Researcher: What surface does the binder cover on this target, a tetratricopeptide repeat protein from an unclassified Rathayibacter?

Target: MAEFSAPVENVDAASAAVLIRRGVALRELGVIEGALEAFDRVVRPTVTSARPVELRAEALLERASTLLSDGRTAPARRDLERVLSRNPDSAAAHELLAVTGR

Starting binder: MKIEEIQDLDELFEYVKKIYENGIKPSPPDLYERIEKLEKLHKDNPEKNKLVVKIFDLIIKIARRQ

Structure prediction before any mutation:
Amino acid sequence: MAEFSAPVENVDAASAAVLIRRGVALRELGVIEGALEAFDRVVRPTVTSARPVELRAEALLERASTLLSDGRTAPARRDLERVLSRNPDSAAAHELLAVTGR
Amino acid sequence: MKIEEIQDLDELFEYVKKIYENGIKPSPPDLYERIEKLEKLHKDNPEKNKLVVKIFDLIIKIARRQ
């Protein structure tokens, strides 16, 4: 029997906003692992629809920026492409993709 | 005030505010640990969530003053 580990947290809009701020603050302090964890909790699938699409997109942009600051270009590009799949006109995503040198 | 003596988010906010005002460089691991503990204690209080955001905003300002 194959066992699938589901994402475990139910993250609503208020918690997502705080997690994004936590991630940005930790990145600015150089706590990269903590920043990535905070953004990941916003980006992960959830069983609730309380999380606005805009907050997930914001977290993807911030995770991509954090990954780039840590030299992890490929995963950052994947995050940015996810943003653009929903919003092709995202200036922030295009700007960050230009940094990846593609 | 030592960071270990901080018992609630209001005290943490004042601590971080003094760090910002006095140009002190924080200890990121100690600050992260205290924030996590206090968030866990107040997770179901919407008023305290707003304070946590203010604390994070101050931390960002501190980091960027370099």

Modeller: It covers a largely helical patch where target Val18, Val24, Ala25, Leu26 and Leu29 offer nonpolar surface among the charges of Arg21, Arg22, Arg27 and Glu28. The miniprotein meets it with its second and third helices. All structures and binding outcomes here are computer predictions, not measurements.

Researcher: What happens when the binder takes tyrosine 32 to arginine, glutamate 39 to glutamine and arginine 64 to tyrosine?

Modeller: Predicted affinity falls sharply, and no reliable pose emerges. The original residues touch target Leu26 and form salt bridges with Arg22 and Glu28, respectively, so any of the three could matter.

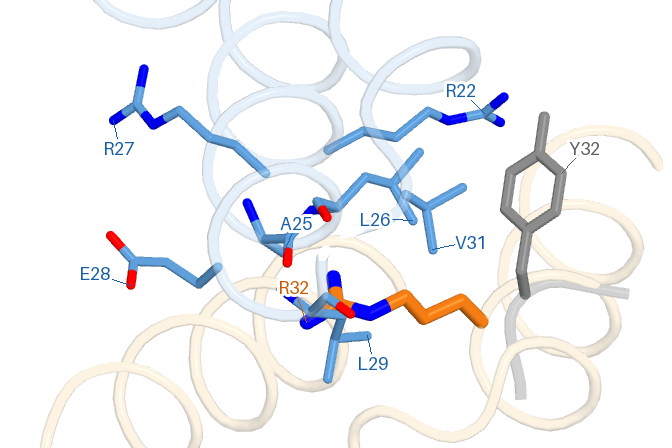
Tyrosine 32 to arginine, overlaid on the earlier pose near target Leu26, with the old side chain gray, the new orange and the target blue. The close-ups each come from a single predicted structure, whose polar contacts are dashed; the description keeps to bonds found in a majority of the models.

Researcher: And glutamate 39 to glutamine, phenylalanine 56 to aspartate and alanine 63 to lysine?

Modeller: A large predicted loss, with the placement uncertain. Binder Phe56 lies against target Arg21, Arg22 and Ala25, and a small, charged aspartate probably cannot replace that broad surface.

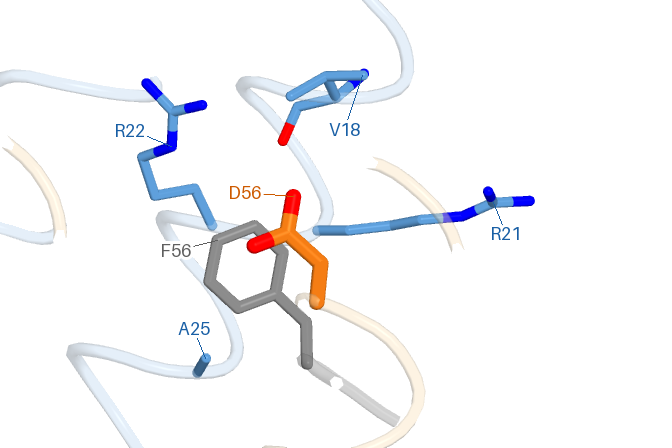
Phenylalanine 56 to aspartate, near target Arg21, Arg22 and Ala25.

Researcher: What about glutamate 39 to tyrosine, valine 53 to alanine and phenylalanine 56 to tyrosine?

Modeller: This mutant is predicted to bind better and becomes the running best. Binder Tyr39 trades the salt bridge for a hydrogen bond to target Ser15 and contact with Val18. Binder Ala53 keeps only target Arg21, while binder Tyr56 reaches target Val18 and hydrogen-bonds to Arg22. Tyrosine's combination of ring and hydroxyl may suit this mixed surface.

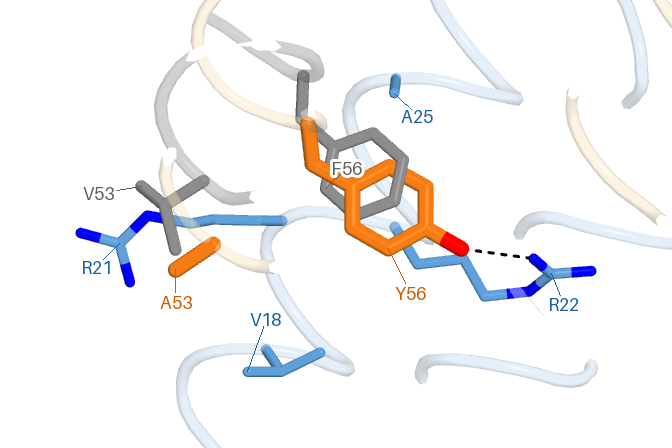
Phenylalanine 56 to tyrosine and valine 53 to alanine, near target Val18, Arg21 and Arg22.

Researcher: On that design, glutamate 36 to histidine, alanine 53 to valine and glutamine 66 to methionine?

Modeller: Predicted affinity holds level, so the running best stays. Binder His36 replaces salt bridges to target Arg22 and Arg41 with a hydrogen bond to Arg41, still touching Arg22. Either side chain at binder position 53 meets target Arg21, and position 66 makes no lasting contact.

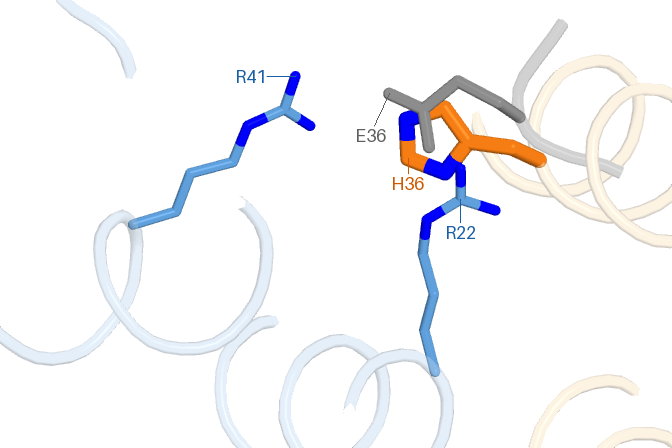
Glutamate 36 to histidine, beside target Arg22 and Arg41.

Researcher: Valine 52 to alanine alone?

Modeller: A predicted gain, and it carries forward. The contacts do not readily explain it: binder position 52 gives up target Val18, and binder Tyr56 loses its hydrogen bond, although binder Glu36 gains target Leu26. Perhaps a smaller side chain lets the helices settle differently.

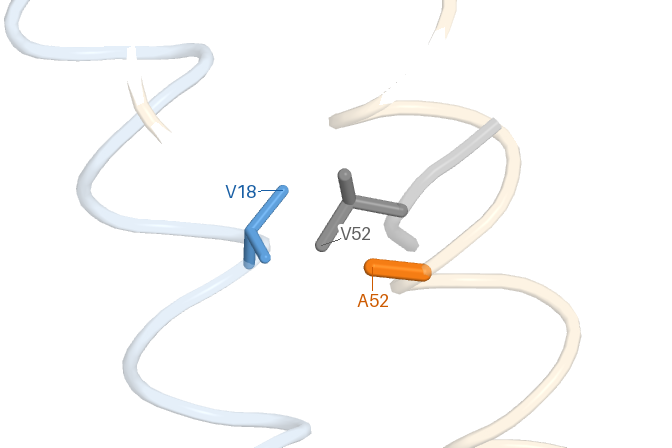
Valine 52 to alanine, beside target Val18.

Researcher: Leucine 31 to phenylalanine, lysine 40 to asparagine and arginine 64 to glutamate?

Modeller: It badly underperforms the running best in silico, without a dependable pose. Binder Leu31 normally touches target Leu29. At binder position 64, an acid would face target Glu28, plausibly turning attraction into repulsion.

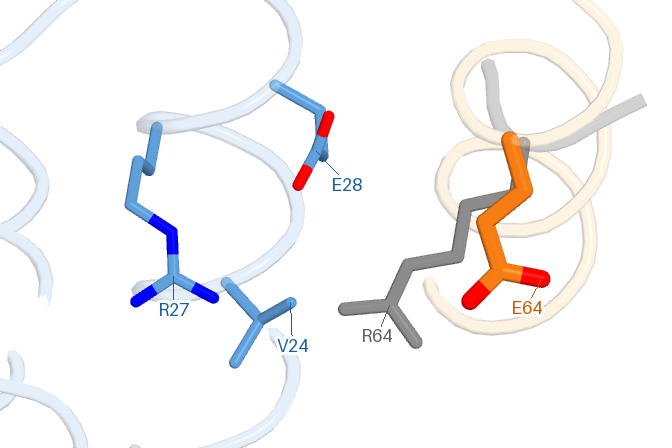
Arginine 64 to glutamate, near target Arg27 and Glu28.

Researcher: Glutamate 36 to aspartate, asparagine 49 to phenylalanine and alanine 63 to glutamate?

Modeller: Predicted affinity falls steeply. Binder Asp36 keeps the bridge to target Arg22 but loses Leu26, and binder Phe49 touches target Ser15 as well as Val18. Binder Glu63 adds contact with target Leu29 but sits against Glu28, where like charges may be costly.

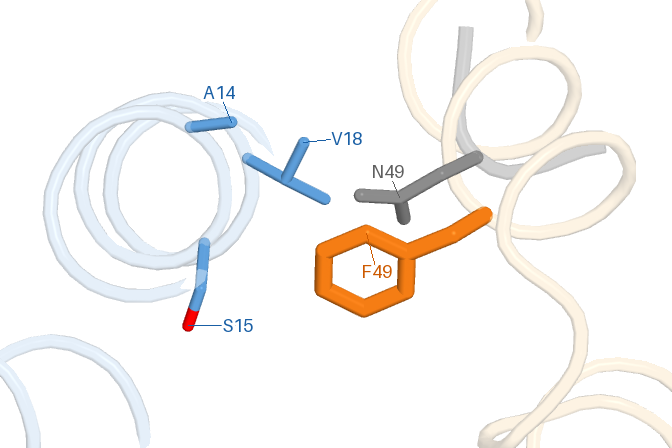
Asparagine 49 to phenylalanine, near target Ala14, Ser15 and Val18.

Researcher: Leucine 31 to valine, lysine 40 to alanine and isoleucine 60 to alanine?

Modeller: This one is predicted to bind much worse. Binder Val31 no longer reaches target Leu29, and binder Ala60 loses target Val24, touching Ala25 and Glu28 instead. Thinner nonpolar packing may outweigh removing the like-charge pairing of binder Lys40 and target Arg22.

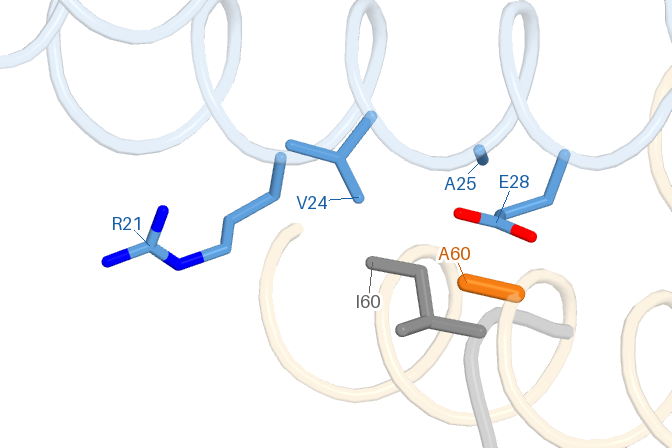
Isoleucine 60 to alanine, near target Val24, Ala25 and Glu28.

Researcher: Lysine 18 to asparagine, alanine 53 to aspartate and isoleucine 59 to leucine?

Modeller: A large predicted loss, leaving no trustworthy pose. Binder Lys18 lies outside the interface. Aspartate might pair with target Arg21 but could be hard to bury, and leucine may fit less well than isoleucine against target Ala25 and Leu29.

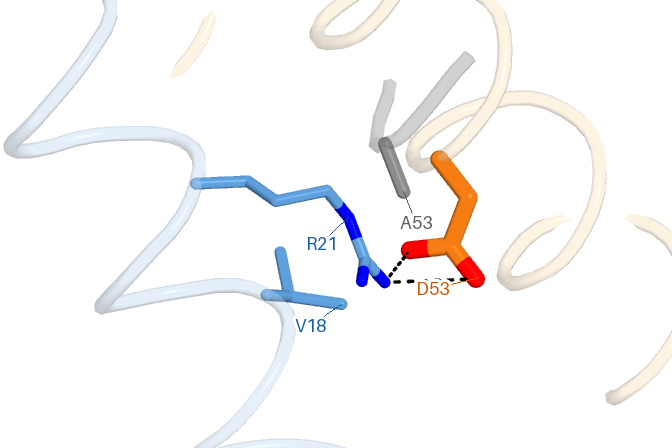
Alanine 53 to aspartate, near target Val18 and Arg21.

Researcher: Proline 28 to isoleucine, lysine 40 to arginine and isoleucine 59 to valine?

Modeller: The mutant underperforms in silico. Binder positions 28 and 59 both lose target Leu29, and 59 also loses Ala25. Binder Tyr32 picks up both, but at the expense of target Leu26 and Val31. Binder Arg40 retains the like charge beside target Arg22.

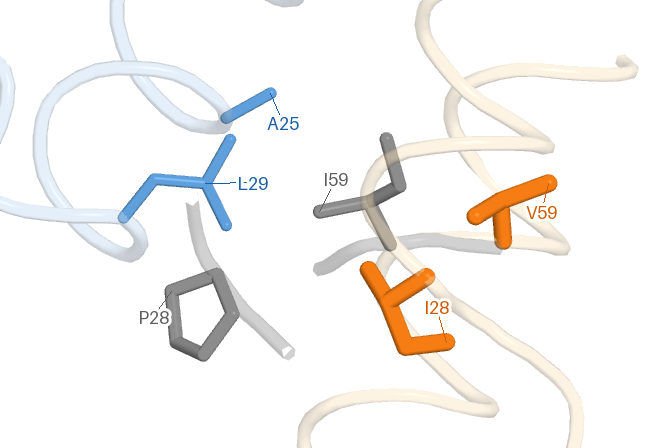
Isoleucine 59 to valine and proline 28 to isoleucine, near target Ala25 and Leu29.

Researcher: Leucine 31 to lysine, tyrosine 32 to phenylalanine and arginine 64 to phenylalanine?

Modeller: Predicted affinity falls a long way, and the pose is unresolved. A charge replaces the leucine beside target Leu29, the ring beside target Leu26 loses its hydroxyl, and phenylalanine cannot form a salt bridge with target Glu28.

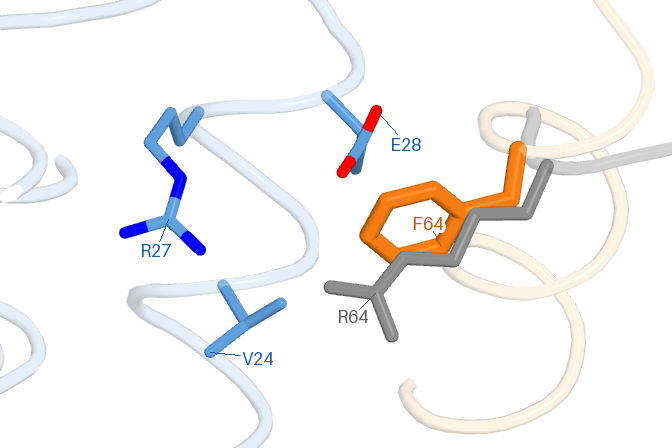
Arginine 64 to phenylalanine, overlaid on the earlier pose near target Arg27 and Glu28.

Researcher: Leucine 31 to proline, tyrosine 56 to phenylalanine and arginine 64 to isoleucine?

Modeller: It is predicted to bind far worse, with no convincing placement. Proline may distort the binder's second helix, and the partner for target Glu28 is gone again. Phe56 is a weaker suspect, since the starting binder has it.

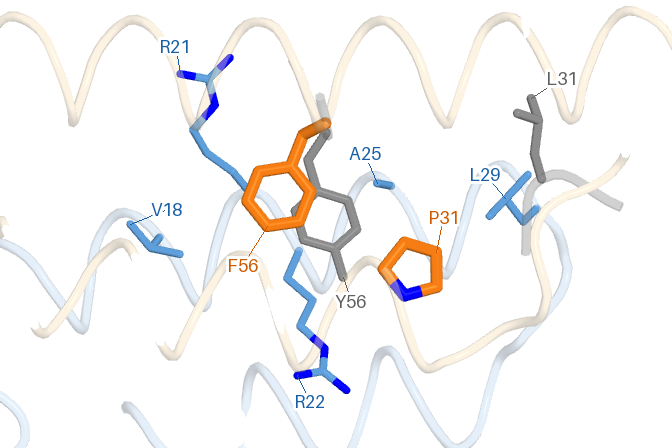
Tyrosine 56 to phenylalanine and leucine 31 to proline, near target Arg21, Arg22 and Leu29.

Researcher: Aspartate 57 to glutamate, isoleucine 59 to glutamate and arginine 64 to tyrosine?

Modeller: Another large predicted loss without a settled pose. The acid paired with target Arg21 lengthens, a charge replaces the isoleucine against target Ala25 and Leu29, and binder Arg64 is removed. Their effects cannot be separated.

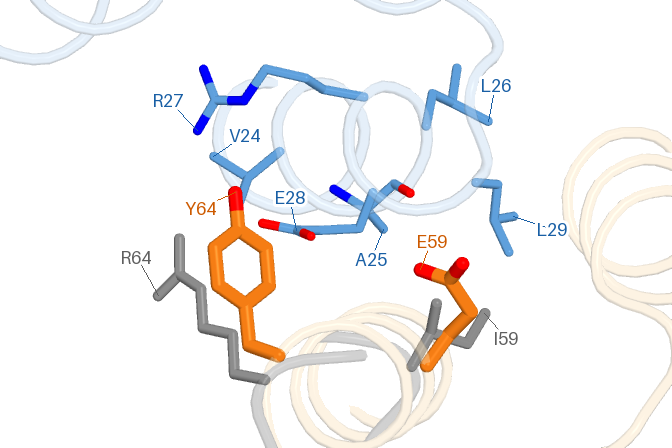
Arginine 64 to tyrosine and isoleucine 59 to glutamate, overlaid on the earlier pose near target Ala25, Glu28 and Leu29.

Researcher: Proline 28 to lysine, isoleucine 35 to valine and aspartate 44 to glutamate?

Modeller: Predicted affinity rises, making this the running best. Binder Lys28 keeps contact with target Leu29, binder Val35 newly meets target Leu26, and binder position 44 stays clear of the target. Binder Tyr39, His42 and Asn49 gain target Arg41, Val18 and Ala14, respectively, and binder Lys40 no longer crowds target Arg22. That suggests a better seating overall.

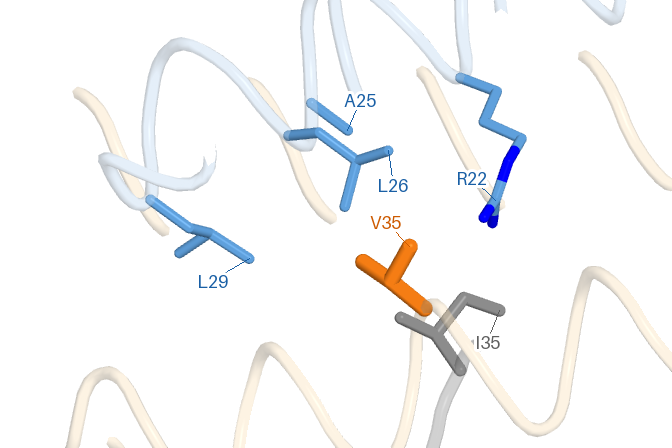
Isoleucine 35 to valine, near target Arg22 and Leu26.

Researcher: From there, valine 35 to alanine, glutamate 36 to proline and tyrosine 39 to lysine?

Modeller: The mutant underperforms heavily in silico. Binder Ala35 exchanges target Leu26 for a backbone hydrogen bond with Arg22. Binder Pro36 loses the salt bridge and may bend the helix. Binder Lys39 drops the hydrogen bond to target Arg41 and sets a positive charge against Arg22.

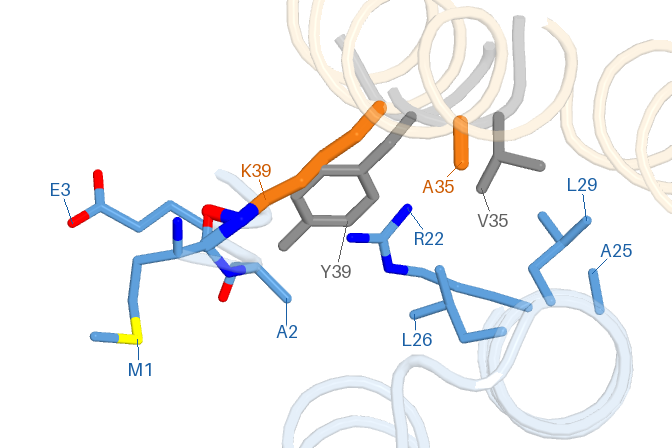
Tyrosine 39 to lysine and valine 35 to alanine, near target Arg22 and Leu26.

Researcher: Glutamine 7 to arginine, aspartate 10 to glutamate and lysine 50 to glutamate?

Modeller: Predicted binding is essentially unchanged, and they are not kept. None of these positions steadily touches the target, before or after.

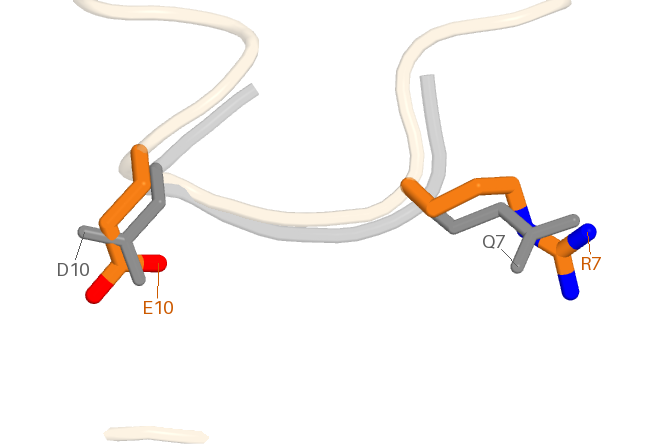
Glutamine 7 to arginine and aspartate 10 to glutamate, with no target residue close enough to draw.

Researcher: Glutamate 33 to asparagine?

Modeller: It performs about the same in silico, so the running best stands. Neither side chain engages the target, which probably makes this charge dispensable.

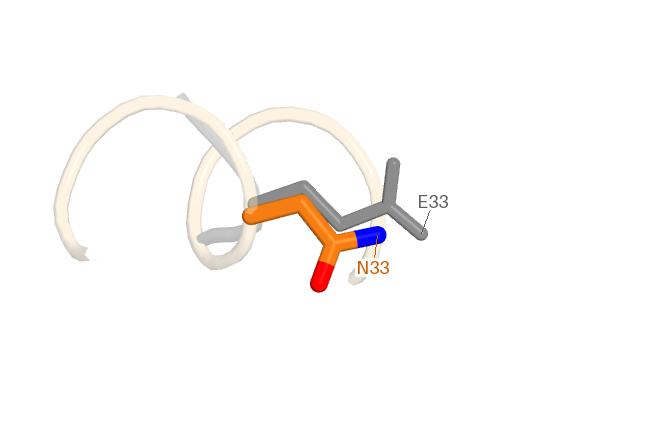
Glutamate 33 to asparagine, with no target residue within drawing range.

Researcher: Which design is best overall?

Modeller: The one with binder Lys28, Val35, Tyr39, Glu44, Ala52, Ala53 and Tyr56. It is predicted to bind far better than the start, through a confidently modelled interface.

Final binder: MKIEEIQDLDELFEYVKKIYENGIKPSKPDLYERVEKLYKLHKENPEKNKLAAKIYDLIIKIARRQ

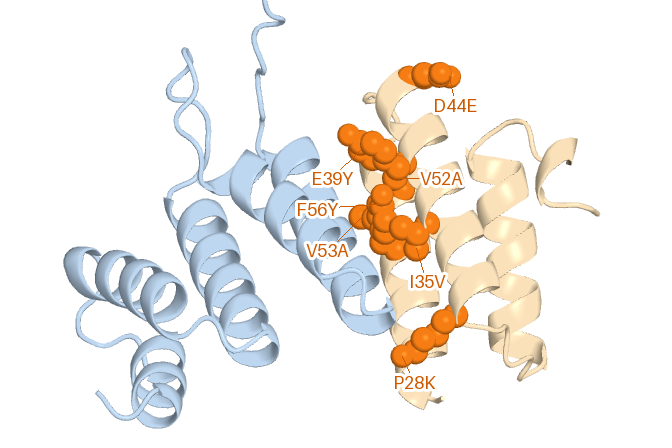
The final complex, with the target pale blue, the binder pale orange and side chains that differ from the start as orange spheres.

Researcher: What does this target want from a binder?

Modeller: The predictions favor nonpolar cover from binder Leu31, Tyr32, Val35 and Ile60 over target Leu29, Leu26, Val24 and Ala25. They favor tyrosines at binder positions 39 and 56 against target Arg22, with small residues at binder 52 and 53. Binder Glu36, Asp57 and Arg64 supply opposite charges for target Arg22, Arg21 and Glu28, though histidine appears tolerable at 36.

They disfavor acids at binder 53, 56, 59 and 63, and new prolines in the second helix. Every mutant replacing binder Leu31, Ile59 or Arg64 shows a predicted loss, but always alongside other substitutions, so keeping those three is a cautious inference.